User: The target is ribosomal protein L7Ae from Acidaminococcaceae, possibly one domain of it.

Target sequence: MSEKDVAGALGLAQKAGKISSGDLGVKDALSGGKAKLLVIAADASPNTVKELKFLAEKASVPVISCMKRTELGLCIGKAPRAAVAVMDNGFAGLIMKKWNM

Starting nanobody, numbered sequentially along the chain: EVQLVESGGGLVQAGGSLRLFCAASGFTVSDYAMAWLRQAPGKRREWVALIDDGGDLAYADSVKDRFTISRDNAKNTVSLQMNSLKPEDTAIYFCARFINVDIDLWGQGTQVTVSS

In silico complex, binder last:
Amino acid sequence: MSEKDVAGALGLAQKAGKISSGDLGVKDALSGGKAKLLVIAADASPNTVKELKFLAEKASVPVISCMKRTELGLCIGKAPRAAVAVMDNGFAGLIMKKWNM
Amino acid sequence: EVQLVESGGGLVQAGGSLRLFCAASGFTVSDYAMAWLRQAPGKRREWVALIDDGGDLAYADSVKDRFTISRDNAKNTVSLQMNSLKPEDTAIYFCARFINVDIDLWGQGTQVTVSS
């Protein structure tokens, strides 16, 4: 697993318009059936992790823990993010391949 | 100096196949993420298929299992094999190069028209 390769793939997904980020955006993507993968920052608070994992489990959305909040935000051109949702199966598959390496 | 030139577009009946080619000059395609995007009249440009610099692939859901992106490093080209074409695939298809996560270079596009 390379965090650099995951960050690169997230950046490509963001350029393609397939990332939702921010607390409300991620929760809406999970509950609305649009999320295909959830990425949670390694330094997200325990309460955030618990809540988002619960929502992802309900939606049958896989979850990975990768990068700090600052890095996760930076790779998609945003302020620090506790989590991002990937809204495209193609990019979700690419990101998972990088993460499982 | 650096350039992308798309070719292989045309008119085809639904259910048919086409293969698009993207010839690159002035740089090596395997050093970059390369993608095909498309734009139908009056619609926003959308991504279709991507091959990253590590050779890993991604496809939009609308084309998965019908389209195949590939790279020929000896010819310095990227190709898009399009099978089981549908009228909804009608668009101008563009080849693009990414630097980091931004598209910095586009081709002129090649028209694909799928008749019903």
């Amino acid at each position: 697993m390379s965090e650099k390769d995951v960050a690169g793939a997230l950046g490509l997904a963001q350029k393609a318009g397939k990332i939702s980020s921010g607390d409300l955006g991620v929760k809406d993507a999970l509950s609305g059936g649009k999320a295909k993968l959830l990425v949670i920052a390694a330094d997200a608070s325990p309460n955030t992790v618990k809540e988002l994992k619960f929502l992802a489990e309900k939606a049958s959305v896989p979850v990975i823990s990768c990068m700090k909040r600052t890095e996760l935000g930076l790779c998609i051109g945003k302020a620090p993010r506790a989590a991002v949702a990937v809204m495209d199966n193609g990019f979700a598959g690419l990101i998972m391949k990088k993460w499982n390496m | 100096e650096v350039q992308l030139v798309e070719s292989g577009g045309g008119l085809v009946q639904a259910g048919g196949s086409l293969r698009l080619f993207c010839a690159a000059s002035g740089f090596t395609v395997s050093d970059y993420a390369m993608a095909w995007l498309r734009q139908a009249p009056g619609k926003r440009r959308e991504w279709v298929a991507l091959i990253d610099d590590g050779g890993d692939l991604a496809y939009a859901d609308s084309v998965k299992d019908r389209f195949t992106i590939s790279r020929d490093n000896a010819k310095n080209t990227v190709s898009l094999q399009m099978n089981s074409l549908k009228p909804e695939d009608t668009a101008i298809y563009f080849c693009a190069r990414f630097i980091n996560v931004d598209i910095d270079l586009w081709g002129q596009g090649t028209q694909v028209t799928v008749s019903s």

All structures and binding effects here are computed predictions, not measurements. Does Ala58Gly leave binding intact?

Advisor: No, it is predicted to impair binding severely. Ala58, in the binder's CDR2, rests against target Gly90, and with glycine there is no reliably placed complex. The alanine methyl probably fills space over a target residue that has no side chain of its own.

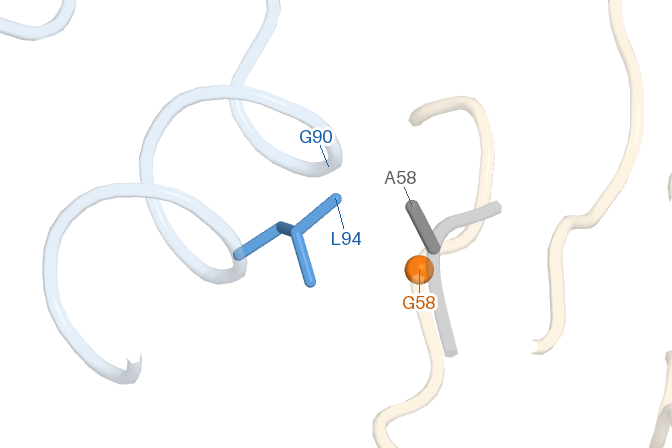
Ala58Gly is shown with the old side chain in gray, the new in orange, and target Gly90 and Leu94 in blue. Only one of the repeated predictions is pictured each time, with dashes for its possible hydrogen bonds; the description keeps to bonds found in a majority of the models.

User: Does the Asn100Tyr variant bind less well than the baseline?

Advisor: Yes, it is predicted to bind less well. This CDR3 residue only grazes target Leu12, before and after. The aromatic ring finds no substantial packing, but the contacts do not explain the decline.

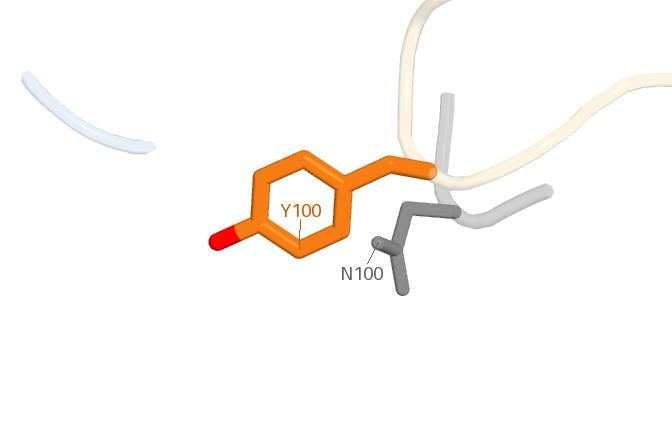
Asn100Tyr is shown with no target residue close enough to draw.

User: Would you keep the Asp52Glu variant or drop it?

Advisor: Drop it; predicted binding suffers badly. Asp52 in CDR2 forms a salt bridge with target Lys98, whereas the variant has no dependable bound arrangement. Glutamate keeps the charge but adds a methylene, which suggests that the carboxylate's exact position matters.

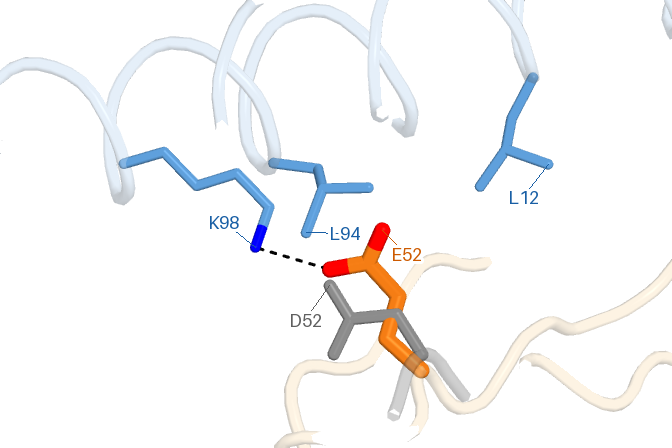
Asp52Glu is shown with target Leu12, Leu94 and Lys98.

User: Tell me what Leu57Thr does to affinity.

Advisor: It leaves predicted affinity about unchanged, and the baseline keeps Leu57. Either side chain at this CDR2 position merely brushes target Leu94, probably too lightly for a smaller, more polar residue to matter.

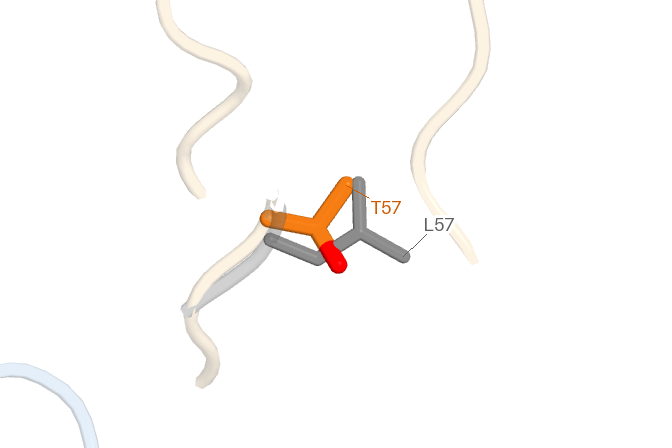
Leu57Thr is shown with no target residue near enough to include.

User: Predict the direction in which Val101Ser shifts affinity.

Advisor: Upward; computed affinity rises, and Ser101 joins the baseline. Both residues at this CDR3 position sit against target Gly11. Glycine leaves the helix backbone exposed, so a small, unbranched, polar side chain may fit there more comfortably than valine.

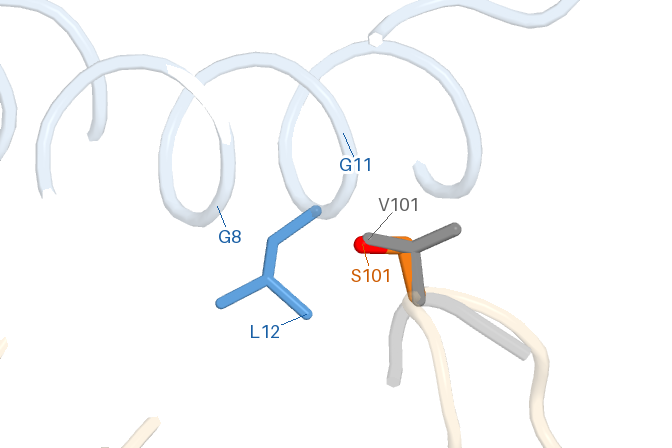
Val101Ser is shown with target Gly8, Gly11 and Leu12.

User: What happens to binding when the binder carries Ile103Trp?

Advisor: Binding is expected to deteriorate. Ile103 in CDR3 lies against target Lys15, and tryptophan reaches target Leu12 as well. However, binder Trp47 loses its hydrogen bond to target Asp88, while binder Leu50 and Ser101 lose their packing with target Leu12 and Gly11, respectively. The bulky ring may gain its contact by displacing the rest of the interface.

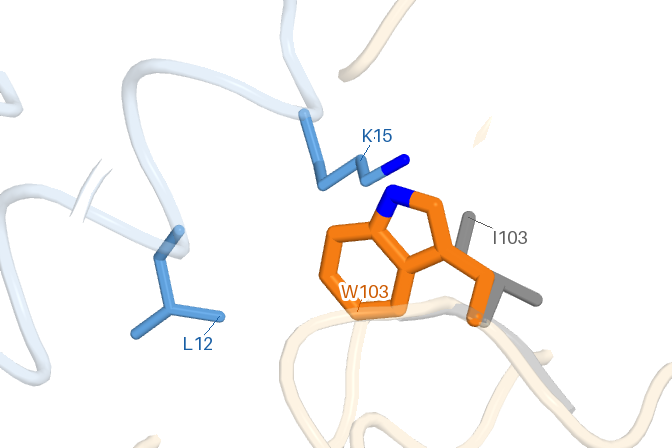
Ile103Trp is shown with target Leu12 and Lys15.

User: Does Ala33Gly leave binding intact?

Advisor: Yes, and it improves predicted binding, so Gly33 is carried forward. Ala33 in CDR1 touches target Leu12, while glycine makes no lasting contact. Binder Ser101 gains a backbone hydrogen bond to target Lys15. Meanwhile, the binder loses Trp47's hydrogen bond to target Asp88, Leu50's packing with target Leu12 and Phe98's with target Lys15. Removing the methyl may let the binder settle differently, though the contacts alone do not explain the net gain.

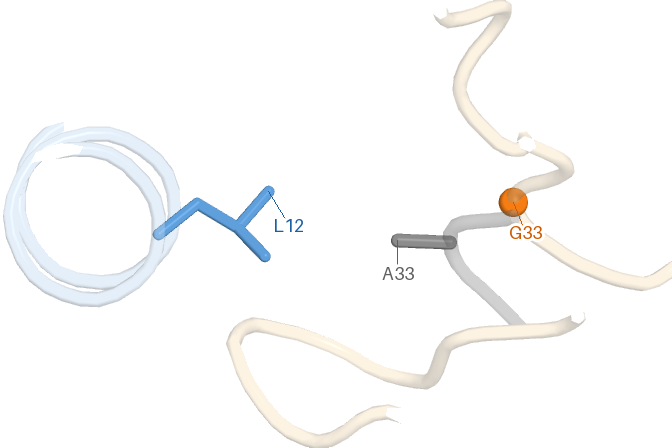
Ala33Gly is shown with target Leu12.

User: Does the Ser101Thr variant bind less well than the baseline?

Advisor: Yes, far less well in the prediction. Ser101 nestles against target Gly11 and Leu12, with a backbone hydrogen bond to target Lys15. Threonine touches all three but loses that bond, and a new one from binder Asp61 to the backbone of target Asn89 does not compensate. Threonine branches near the backbone, as valine does, and may crowd this spot.

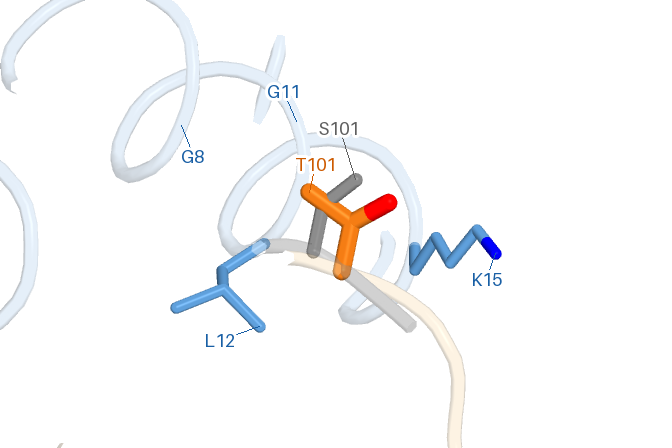
Ser101Thr is shown with target Gly8, Gly11, Leu12 and Lys15.

User: Would you keep the Asp56Gly variant or drop it?

Advisor: Drop it; modelled binding suffers greatly. Asp56 in CDR2 forms salt bridges with target Lys97 and Lys98, and the glycine variant cannot be placed on the target with confidence. Deleting the carboxylate probably removes an anchor to this positively charged patch.

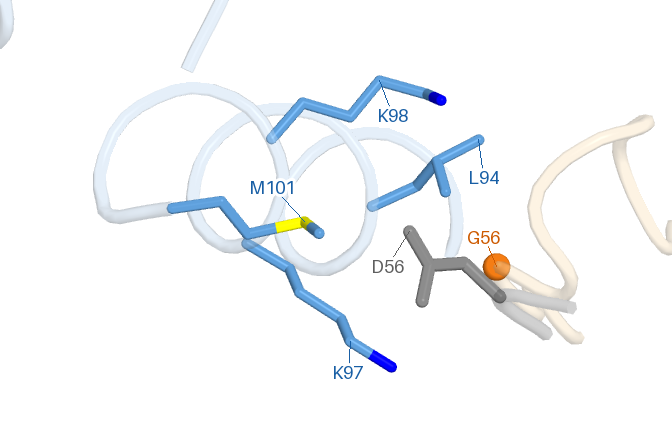
Asp56Gly is shown with target Leu94, Lys97, Lys98 and Met101.

User: Tell me what Asp102Ile does to affinity.

Advisor: It lowers predicted affinity. Asp102 in CDR3 makes a salt bridge with target Lys15, which uncharged isoleucine hardly reaches. Binder Ser101 trades its backbone hydrogen bond to that lysine for a bond to the backbone of target Gly8, and binder Trp47 stops packing against target Asp88. The charge pair may help hold CDR3 in position.

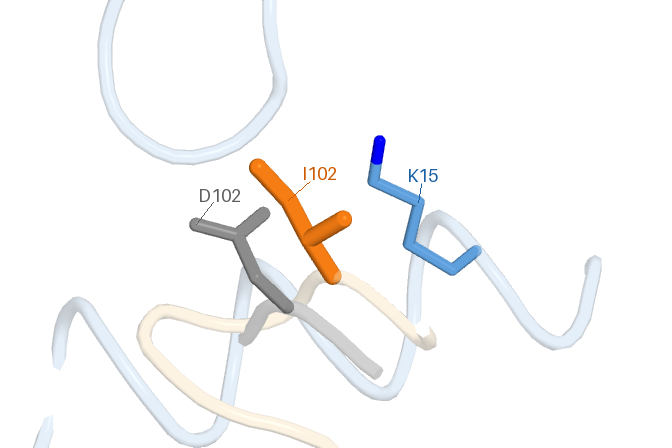
Asp102Ile is shown with target Lys15.

User: Predict the direction in which Asn100Gly shifts affinity.

Advisor: Upward; affinity is expected to rise, and Gly100 enters the baseline. Asparagine only skims target Lys4, Gly8 and Leu12, and glycine skims the latter two. Next door, binder Ser101 gains packing against target Gly8. Glycine's small size or backbone freedom may let the loop lie closer to the helix.

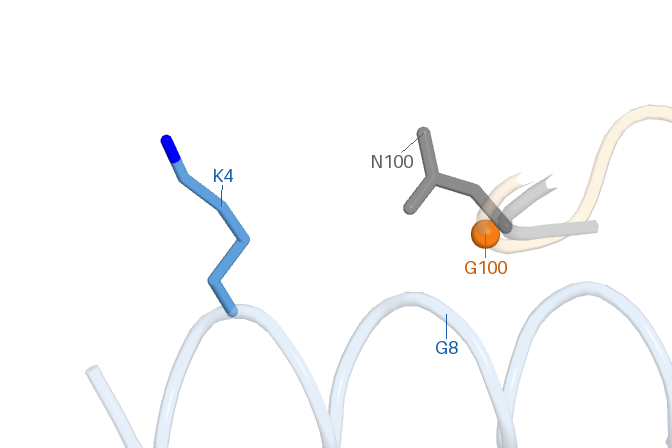
Asn100Gly is shown with target Lys4 and Gly8.

User: What happens to binding when the binder carries Asp56Tyr?

Advisor: Predicted binding deteriorates sharply. Tyrosine lies against target Gly93, Leu94 and Lys97 and hydrogen-bonds to the Gly93 backbone, but gives up aspartate's salt bridges to target Lys97 and Lys98. Binder Asp52 gains contact with target Leu94, while binder Ala58, Asp61 and Ser101 lose interactions. Added packing seems a poor substitute for charge here.

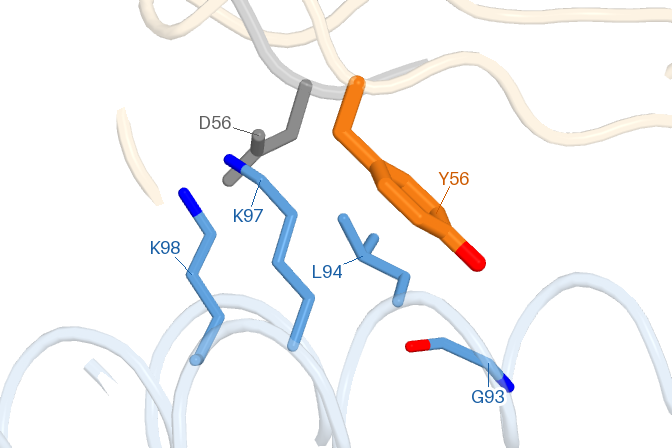
Asp56Tyr is shown with target Gly93, Leu94, Lys97 and Lys98.

User: Does Ser101Gln leave binding intact?

Advisor: No, it heavily impairs computed binding. Glutamine keeps serine's contacts with target Gly11, Leu12 and Lys15 and adds a hydrogen bond to the backbone of target Cys75, but loses the packing against target Gly8. The longer chain probably spoils a close fit along the helix.

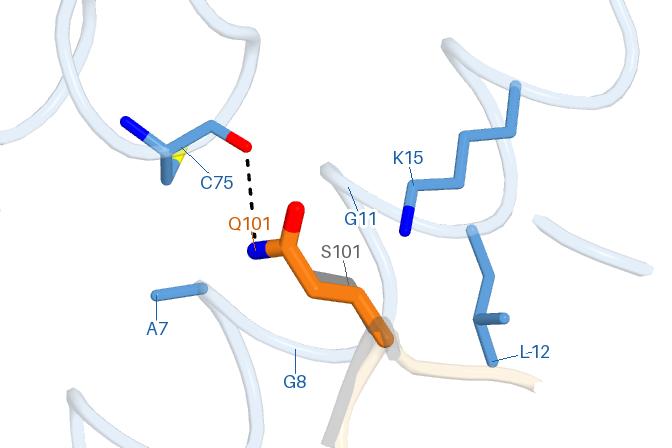
Ser101Gln is shown with target Ala7, Gly8, Gly11, Leu12, Lys15 and Cys75.

User: Does the Leu50Phe variant bind less well than the baseline?

Advisor: Yes, it is predicted to bind much less well. Leu50 in CDR2 makes hydrophobic contact with target Phe91 and Leu94, and this trial yields no trustworthy complex. Phenylalanine is also hydrophobic, but its rigid ring is probably too large for the space.

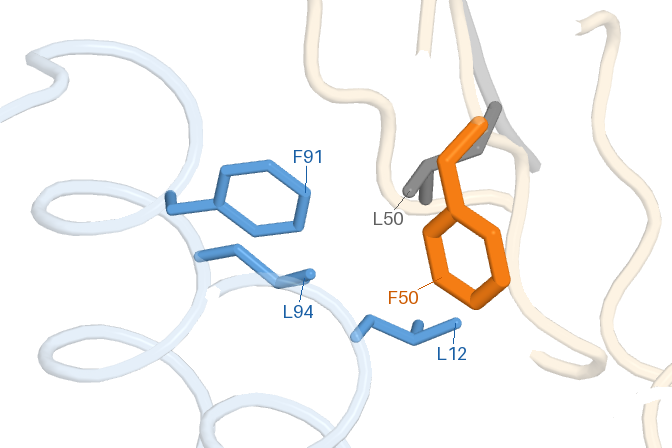
Leu50Phe is shown with target Leu12, Phe91 and Leu94.

User: Would you keep the Gly100Gln variant or drop it?

Advisor: Either way; predicted binding hardly shifts, so the baseline retains glycine. Where glycine lightly touches target Gly8 and Leu12, glutamine rests on target Lys4. That contact may offset whatever is lost by giving up glycine.

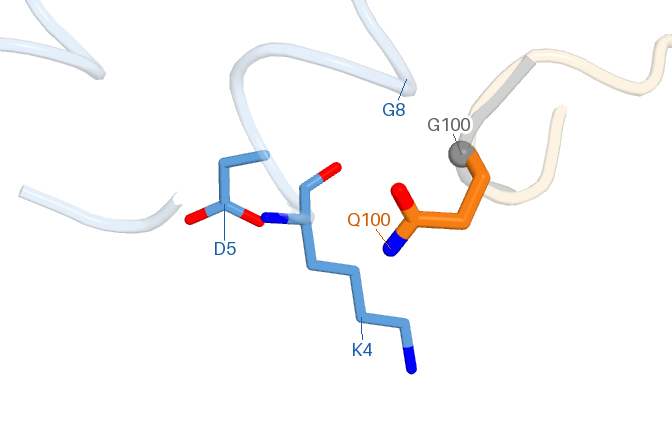
Gly100Gln is shown with target Lys4, Asp5 and Gly8.

User: Tell me what Leu50Val does to affinity.

Advisor: It lowers modelled affinity steeply. Leucine reaches target Phe91 and Leu94, whereas valine holds no consistent target contact. It is probably too short to reach this hydrophobic patch.

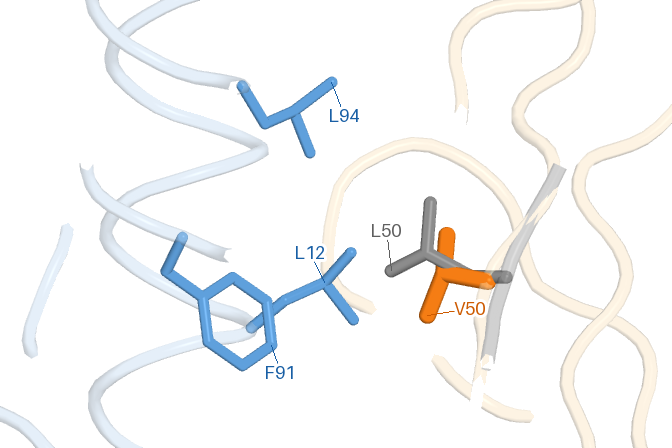
Leu50Val is shown with target Leu12, Phe91 and Leu94.

User: Predict the direction in which Asp52Gly shifts affinity.

Advisor: Downward; predicted affinity drops a long way. Glycine lacks the carboxylate that pairs with target Lys98, and no convincing bound structure emerges. Together with the glutamate trial, this suggests the position needs both aspartate's charge and its length.

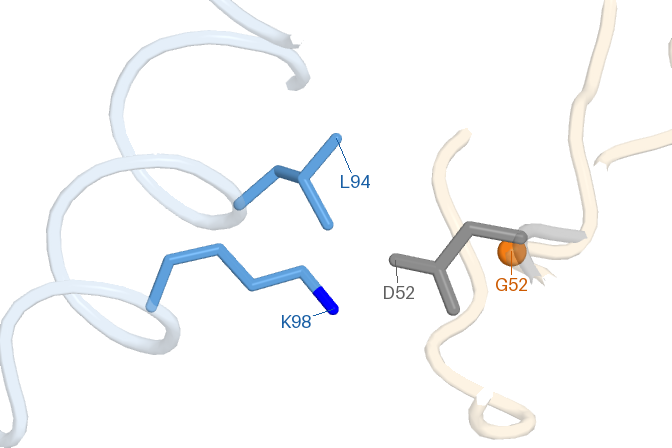
The Asp52Gly variant is laid onto the baseline's pose, with target Leu94 and Lys98 drawn.

User: Which design is best overall?

Advisor: The one carrying Ala33Gly, Asn100Gly and Val101Ser. It is predicted to bind far better than the starting nanobody, and its interface is modelled with confidence.

Final sequence: EVQLVESGGGLVQAGGSLRLFCAASGFTVSDYGMAWLRQAPGKRREWVALIDDGGDLAYADSVKDRFTISRDNAKNTVSLQMNSLKPEDTAIYFCARFIGSDIDLWGQGTQVTVSS

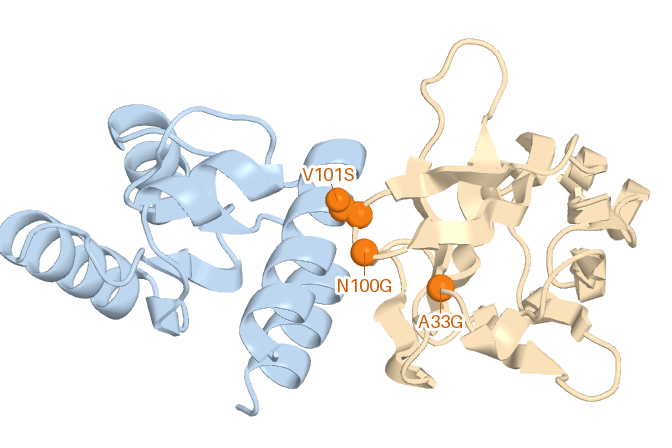
The whole final complex shows the target in pale blue and the binder in pale orange, with Ala33Gly, Asn100Gly and Val101Ser as orange spheres.

User: What does this target want from a binder?

Advisor: The predictions favor aspartates at binder positions 52 and 56, facing the target's Lys97 and Lys98 patch, and retaining binder Asp102, which can pair with target Lys15. They also favor closely sized hydrophobic residues: leucine at 50 against target Phe91 and Leu94, and alanine at 58 over target Gly90 and Leu94.

Binder Trp47 covers target Ala16, Asp88, Gly90 and Phe91, and binder Phe98 meets target Leu12. Binder Asp61 hydrogen-bonds to target Asn89, though it sits near the like charge of target Asp88. No trial tests these three positions.

Along the target helix bearing Gly8, Gly11, Leu12 and Lys15, the predictions favor small binder residues: serine at 101 and glycine at 33 and 100, although glutamine does about as well at 100. They argue against removing the acidic anchors, lengthening Asp52, resizing Leu50, trimming Ala58, placing branched or long side chains at 101, and adding large aromatic rings at 100 or 103.